# Fitting a nanobody to an Lsr2 DNA-binding domain-containing protein

A surface that mixes charged, polar and hydrophobic groups poses a problem of exchange. Covering its hydrophobic parts can pay, but every polar group that loses its water needs a new partner. That was the problem set by this target, an Lsr2 DNA-binding domain-containing protein from Streptomycetaceae.

Target sequence, possibly one domain of the protein: MPIEVVQQVKVNVDGVTYRGELGDKKVITQLEAKLTAYEKSKTDLDEFLAEHGIQREAASTPASPAPKRNRSAGKPGPDASAVRAWAKGKGMEVNDRGAIPKHIVDAYLKENG

Starting nanobody: QVQLQESGGGLVQSGGSLRLSCAASRNISLYKNMGWYRQAPGNQRELVASIDDNGGTNYVDSVKGRFTISRDIAENTVYLQMNSLNPEDTAVYYCKGLLRLGSFYVDYWGKGTQVTVSS

Predicted structure:
Amino acid sequence: MPIEVVQQVKVNVDGVTYRGELGDKKVITQLEAKLTAYEKSKTDLDEFLAEHGIQREAASTPASPAPKRNRSAGKPGPDASAVRAWAKGKGMEVNDRGAIPKHIVDAYLKENG
Amino acid sequence: QVQLQESGGGLVQSGGSLRLSCAASRNISLYKNMGWYRQAPGNQRELVASIDDNGGTNYVDSVKGRFTISRDIAENTVYLQMNSLNPEDTAVYYCKGLLRLGSFYVDYWGKGTQVTVSS
Repeated sequence: MPIEVVQQVKVNVDGVTYRGELGDKKVITQLEAKLTAYEKSKTDLDEFLAEHGIQREAASTPASPAPKRNRSAGKPGPDASAVRAWAKGKGMEVNDRGAIPKHIVDAYLKENG
Repeated sequence: QVQLQESGGGLVQSGGSLRLSCAASRNISLYKNMGWYRQAPGNQRELVASIDDNGGTNYVDSVKGRFTISRDIAENTVYLQMNSLNPEDTAVYYCKGLLRLGSFYVDYWGKGTQVTVSS
């Protein structure tokens, strides 16, 4: 019997959203296994880099004009990655790239601010 | 063999009630969040109600007091009790589960169940 029940799936991998229809439980199981294996490989690499002092190259903040500091007085916006993770945990629809809708950011700050 | 399967939709007169069920193929405690969404023709899919892994619930304003989301962990099922239905509730209702796999979140959706409320 061809599977007429269509399972929709959405996942974000490295900032890219993948969306599709999966009707086969075996394919779903393989997807989850591949994501888990990918996570483990990334974690193993991160641990290796940290162990050997190979650090993420961040944008320098040179001796810049004072207003750029954005310390507590500047009050930077919330981390987009944290807001997206929180929104997904609440069942909210949020894009994995681009600007986060203001209502989602506001809801995050209301609950976590 | 599906991840999420909705049932309980149908035709009901205005003022009536329906109970939707979403049977999961895995322990529903593994979902960080589960919920019901609906989509009427010509509209975007909207959240109706959700329940998180701590049992916390959330409802869109238009259904508060009329709809109740609940879950039965032993039966691996999430329910939406819909009371005082009106024609504006007519839509396809979808169950969604948000699975956390380490740092990844995977959304699973059922195929939907039609709810039609006649005046």

All structures here were modeled, so every effect on binding should be read as a prediction rather than a measurement. Numbering runs sequentially along each chain and follows no antibody scheme. CDR1, CDR2 and CDR3 are the nanobody's variable loops, and every mutation was in the nanobody.

Each variant was built on the best design so far and compared with it. The starting design could not be placed reliably on the target, so its contacts were unknown.

## L to N at position 101, V to Q at position 106, D to K at position 107

The first variant replaced two hydrophobic CDR3 side chains with amides and reversed a charge in the same loop. Predicted binding was reduced. No dependable pose emerged to explain why, and the starting design was kept.

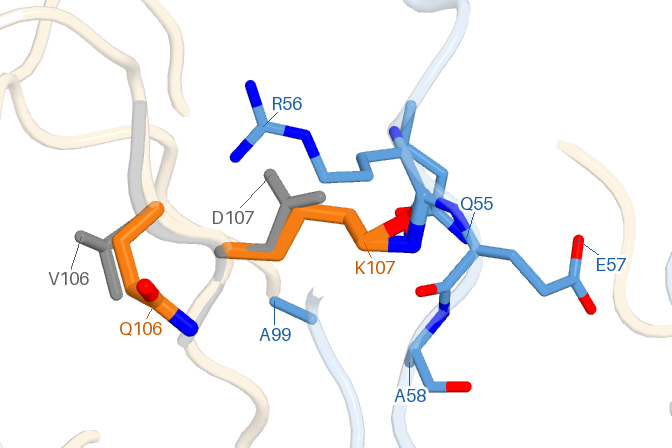
D to K at position 107 and V to Q at position 106, with the old binder overlaid on the new pose, old side chains in gray, new ones in orange and target Q55, R56 and E57 in blue. Each close-up shows one of several predicted models, with close polar atoms joined by dashes; the text counts only contacts that most of the models share.

## Y to L at position 108

Y108, at the end of CDR3, gave up its ring and hydroxyl for a branched aliphatic side chain. The mutation was computed to be unfavorable and was dropped. Contacts remained unknown, but the result suggested that hydrophobicity alone could not replace tyrosine.

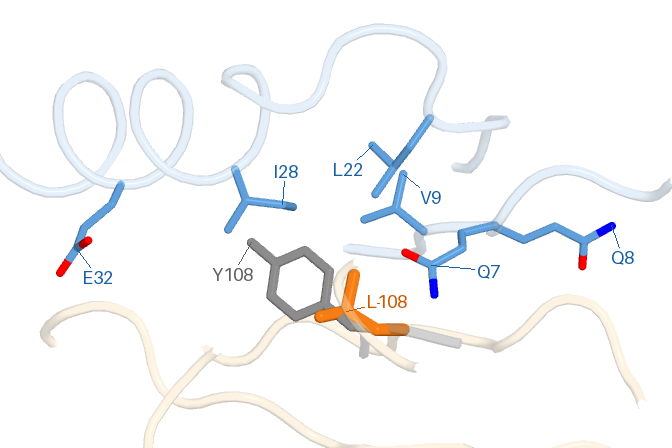
Y to L at position 108, with target Q7, V9, I28 and E32.

## G to F at position 102, Y to I at position 105, Y to G at position 108

CDR3 gained an aromatic ring in place of flexible G102 and lost both tyrosines. This variant was predicted to bind more weakly and was set aside, with no way to assign the loss to one mutation.

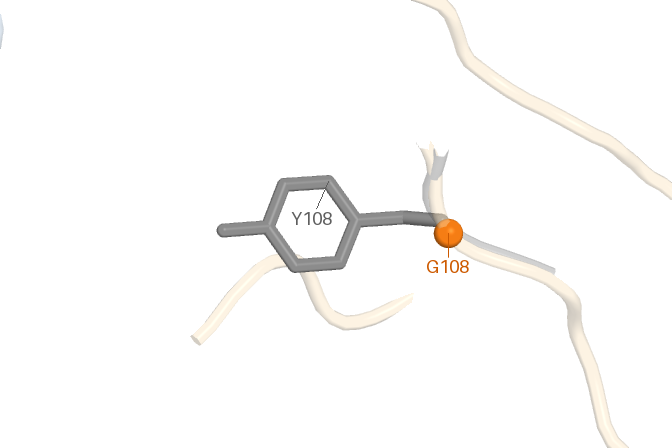
Y to G at position 108, with the old binder overlaid on the new pose and no target residue near enough to draw.

## L to I at position 98, F to V at position 104, Y to S at position 108

Two CDR3 aromatics became smaller residues, while L98 changed only its branching. The combination was computed to be unfavorable. Its placement was uncertain too, and the starting design stayed.

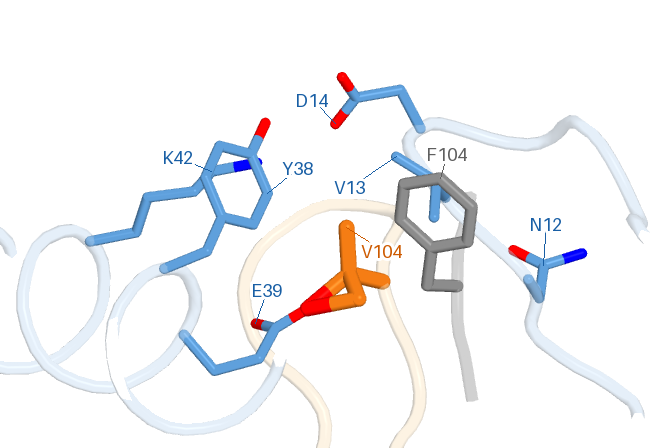
F to V at position 104, with target V13, Y38 and E39 and the old binder overlaid on the new pose.

## F to H at position 104, D to Y at position 107

Within CDR3, F104 took a more polar ring and D107 traded its charge for an aromatic group. Predicted binding was reduced, for no identifiable structural reason, and neither mutation was kept.

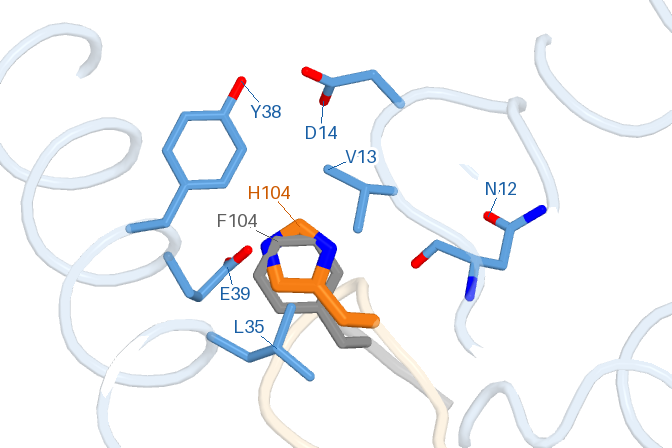
F to H at position 104, with target V13, L35, Y38 and E39.

## G to N at position 102

This mutation added a small amide side chain in the middle of CDR3. The variant was predicted to bind more weakly and was discarded. Glycine may have allowed a loop shape that other residues adopt less easily, although no reliable pose supported that inference.

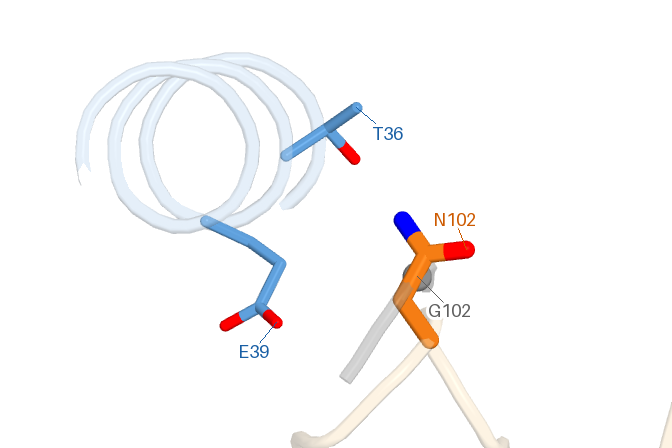
G to N at position 102, with target T36 and E39.

## V to T at position 106, Y to F at position 108

Two conservative CDR3 mutations introduced a hydroxyl at one position and removed it at another. Together they were computed to be unfavorable, and both were dropped. Which hydroxyl mattered could not be determined.

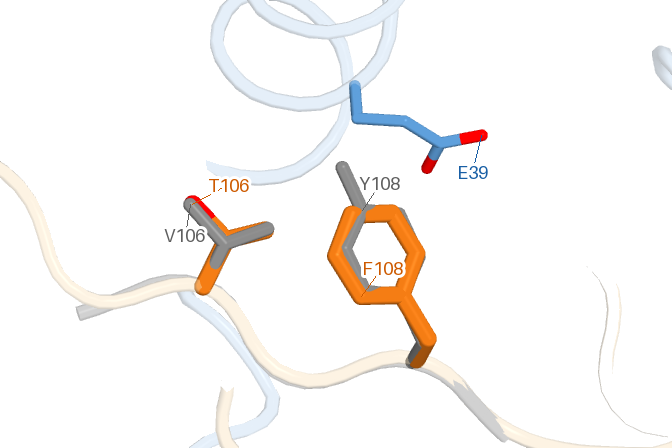
Y to F at position 108 and V to T at position 106, with target E39 and the old binder overlaid on the new pose.

## N to D at position 33

In CDR1, the amide of N33 became a carboxylate of similar size. Predicted binding was essentially unchanged. The nanobody still had no settled position on the target, and N33 was retained.

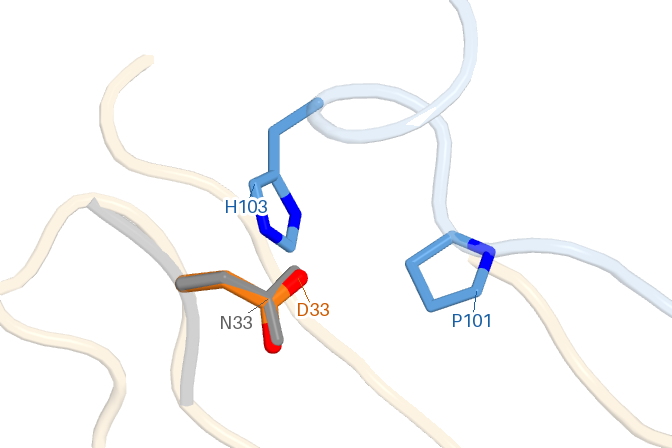
N to D at position 33, with target P101 and H103 and the old binder overlaid on the new pose.

## K to S at position 32, F to I at position 104

CDR1 lost a positive charge, and F104 in CDR3 became aliphatic. The variant was predicted to bind about as well as the starting design and was not adopted. The mutations may each have been neutral, or their effects may have canceled.

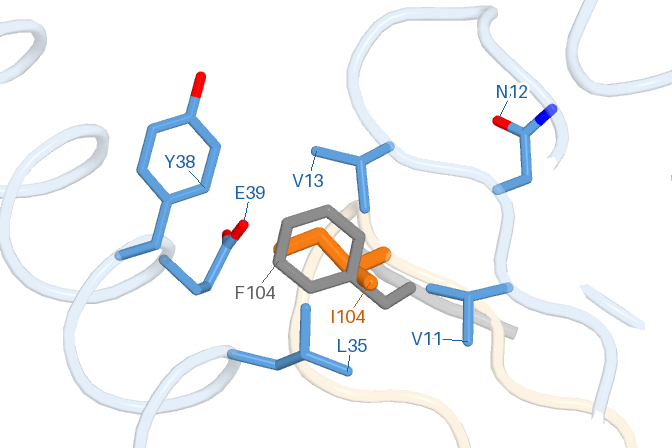
F to I at position 104, with target V11, V13, L35 and Y38.

## Y to H at position 108

The phenol of Y108 in CDR3 was exchanged for a smaller, more polar imidazole. Predicted binding was reduced, so tyrosine stayed. Apparently a ring able to form hydrogen bonds was not enough in itself.

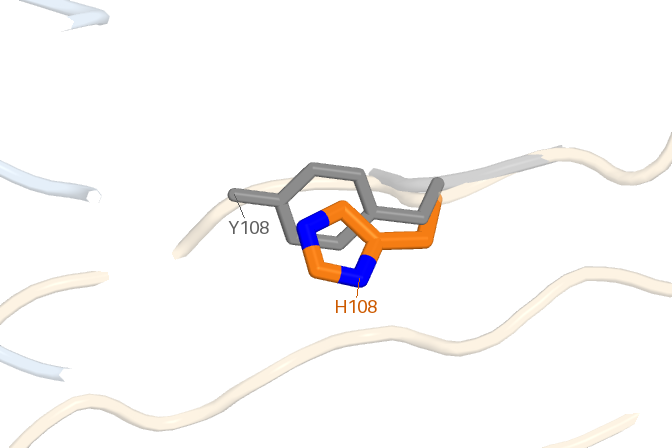
Y to H at position 108, with the old binder overlaid on the new pose and no target residue within drawing range.

## L to I at position 98, G to A at position 102, F to L at position 104

Three CDR3 positions received aliphatic side chains, which moved a branch, added a methyl group and removed a ring. This set was computed to be unfavorable and was left behind. There were no trustworthy contacts to interpret.

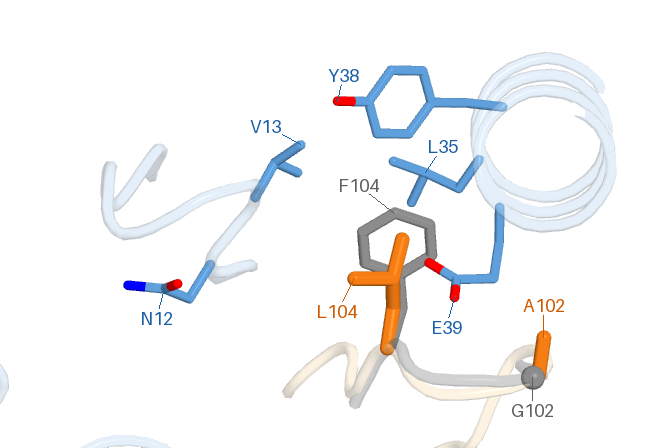
F to L at position 104 and G to A at position 102, with target V13, L35, Y38 and E39.

## L to D at position 98, L to V at position 101, F to I at position 104

A negative charge entered near the base of CDR3, and two hydrophobic residues farther along were trimmed. The variant was predicted to bind more weakly. Its pose was unresolved, and none of the mutations was carried forward.

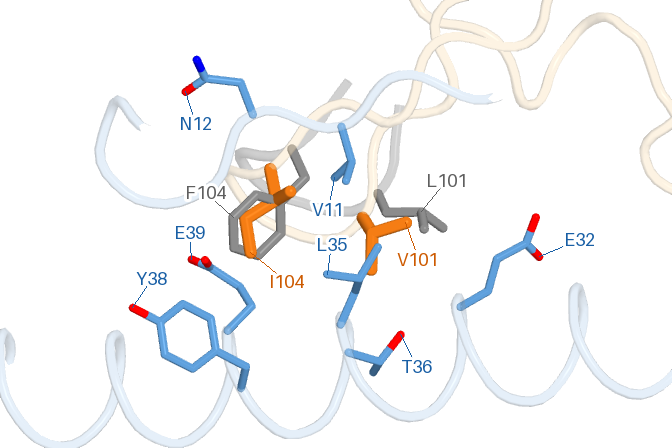
F to I at position 104 and L to V at position 101, with target E32, L35, T36 and Y38.

## Y to N at position 108

Here Y108 in CDR3 became a short, neutral amide. The mutation was computed to be unfavorable and was rejected. Taken with the leucine and histidine results, this suggested that the full size of tyrosine was useful.

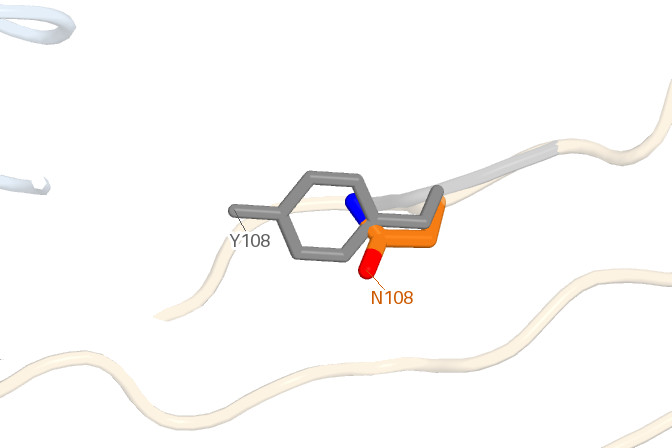
Y to N at position 108, with the old binder overlaid on the new pose and no target residue close enough to show.

## S to G at position 50, L to Y at position 98

S50 in CDR2 lost its side chain, while L98 in CDR3 gained a larger, aromatic one. Predicted binding stayed about level, again without a reliable pose. The starting design remained the best design so far.

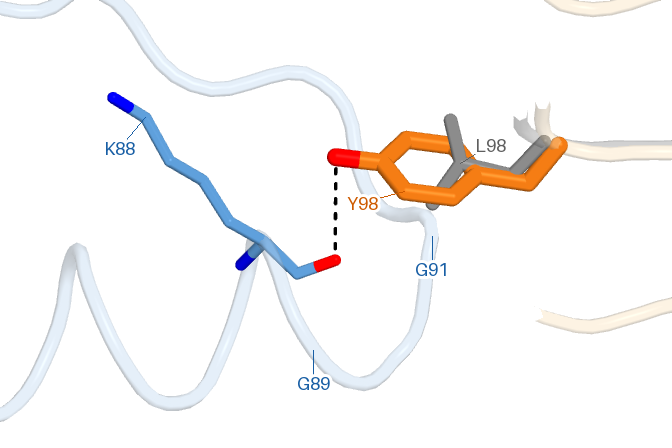
L to Y at position 98, with target K88, G89 and G91.

## Y to T at position 105, D to E at position 107

In CDR3, bulky Y105 became a small, beta-branched residue, and D107 was lengthened by one methylene group. Neither old residue had known contacts. Predicted binding was improved, and this variant became the best design so far.

The nanobody now had a definable pose. Its E107 lay against target K10, forming a salt bridge and a hydrogen bond between the two backbones, while its T105 only grazed target K10, V11 and N12. Threonine favors extended backbones and may have helped CDR3 align with this target strand, and glutamate may have reached the lysine more easily than aspartate. Neither mutation was tried alone, so the gain belonged to the pair.

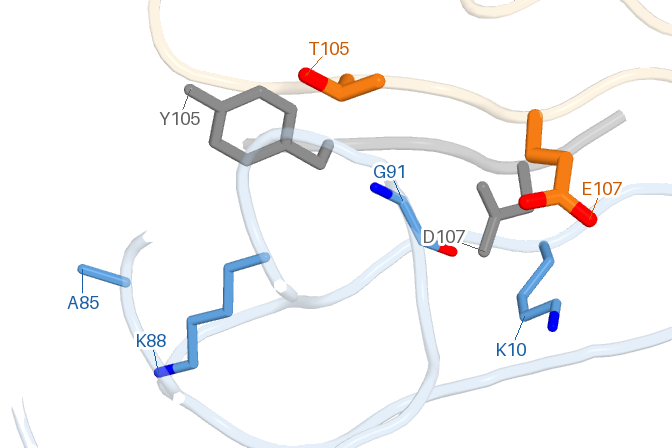
D to E at position 107 and Y to T at position 105, with target K10, A85, K88 and G91.

## F to S at position 104

F104 in CDR3 rested against target V13, L35 and Y38, and the mutation replaced its ring with a small hydroxyl-bearing side chain. The variant was predicted to bind far more tightly and became the best design so far.

S104 sat against E39 on the target helix and made hydrogen bonds to it, one involving backbone. Elsewhere, binder Q3 gained contact with target Q7, binder L99 met target E32, and binder S103 formed a hydrogen bond to target K42. Lost were the contact of binder Q1 with target K25, the hydrogen bond of binder Q3 to target E32, and the salt bridge of binder E107 with target K10.

A plausible reading was that serine was both small enough to let the loop settle and suited to bonding with a carboxylate. Valine, leucine, isoleucine and histidine had brought no predicted gain here, but all were tried alongside other mutations in the starting design.

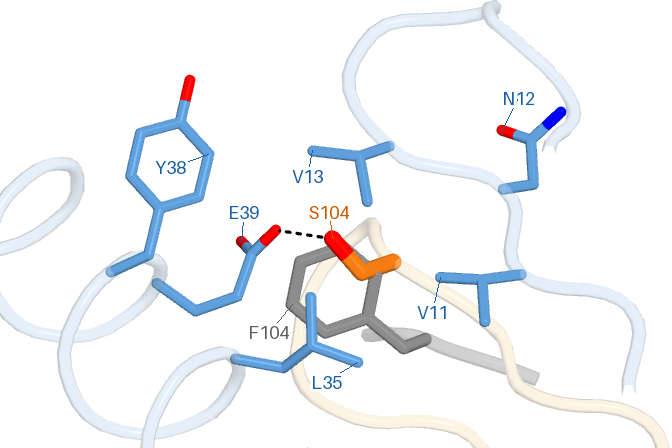
F to S at position 104, with target V13, L35, Y38 and E39.

## R to H at position 100, L to I at position 101, S to R at position 103

Of these CDR3 residues, R100 had no persistent target contact and L101 leaned on target E32 and L35. S103 made hydrogen bonds to target E39 and K42, along with a backbone hydrogen bond to E39. The three mutations were computed to be favorable together, and all were carried forward.

The pose shifted. H100 likewise found no lasting partner, while I101 touched target T36 as well as E32 and L35. R103 kept the backbone hydrogen bond to target E39 and formed a salt bridge with target D46, although it also brought its positive charge near target K42. The salt bridge and broader packing may have outweighed that repulsion, but the individual contributions were not separated.

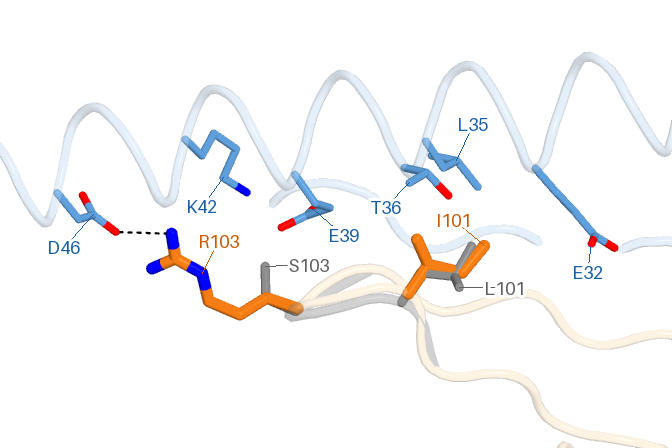
S to R at position 103 and L to I at position 101, with target L35, T36, E39, K42 and D46 and the old binder overlaid on the new pose.

## E to F at position 107

E107 in CDR3 lay against target K10, with their backbones hydrogen-bonded, and the mutation exchanged its carboxylate for a phenyl ring. Predicted binding was reduced, so E107 was retained.

F107 preserved both the backbone bond and the packing, so the contacts did not explain the loss. An acidic side chain may have suited the neighborhood of a lysine even without a steady salt bridge. The earlier variants with lysine or tyrosine here fitted that idea, though they carried other mutations too.

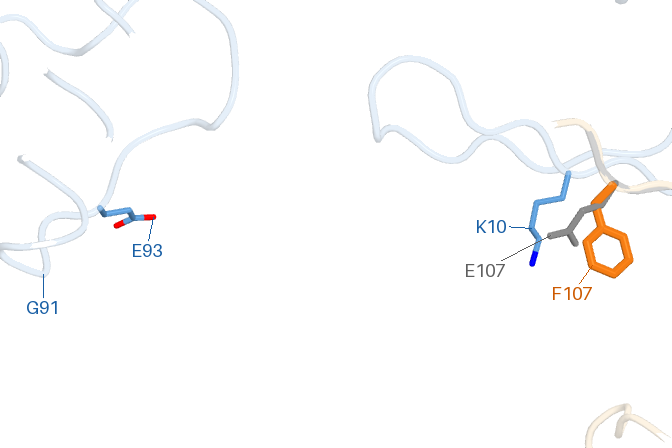
E to F at position 107, with target K10, G91 and E93.

## The resulting design

The best design overall: QVQLQESGGGLVQSGGSLRLSCAASRNISLYKNMGWYRQAPGNQRELVASIDDNGGTNYVDSVKGRFTISRDIAENTVYLQMNSLNPEDTAVYYCKGLLHIGRSTVEYWGKGTQVTVSS

It carried H100, I101, R103, S104, T105 and E107, all in CDR3, and was predicted to bind far more tightly than the starting nanobody. Confidence in its modeled interface was moderate.

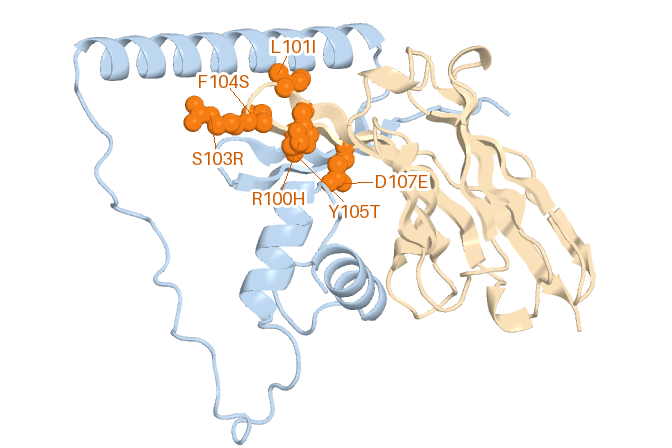
The whole final complex, with the target in pale blue, the binder in pale orange and side chains that differ from the start as orange spheres.

## What this target wanted from a binder

The predictions favored an extended CDR3 running along the target strand. Binder T105, E107 and framework W109 paired backbone to backbone with target N12, K10 and Q8, respectively, while binder V106 covered target V11. Threonine at position 105 with glutamate at 107 suited this arrangement. Binder Y108 spanned strand and helix, contacting target Q7, V9 and I28 and hydrogen-bonding to E32. Nearby, binder framework residues V2, Q3 and L4 engaged the target at V5 and Q7.

Along the helix, the predictions favored aliphatic side chains at binder positions 99 and 101, together with partners for the target's acidic residues. These were R26 of CDR1 for E32, a small hydrogen-bond donor at position 104 for E39, and a long, positive side chain at 103 for D46. Serine at 104 had the clearest support, since its large predicted gain came from a single mutation.

The predictions argued against phenylalanine at positions 104 and 107 and, on evidence from the starting design alone, against replacing G102 or Y108.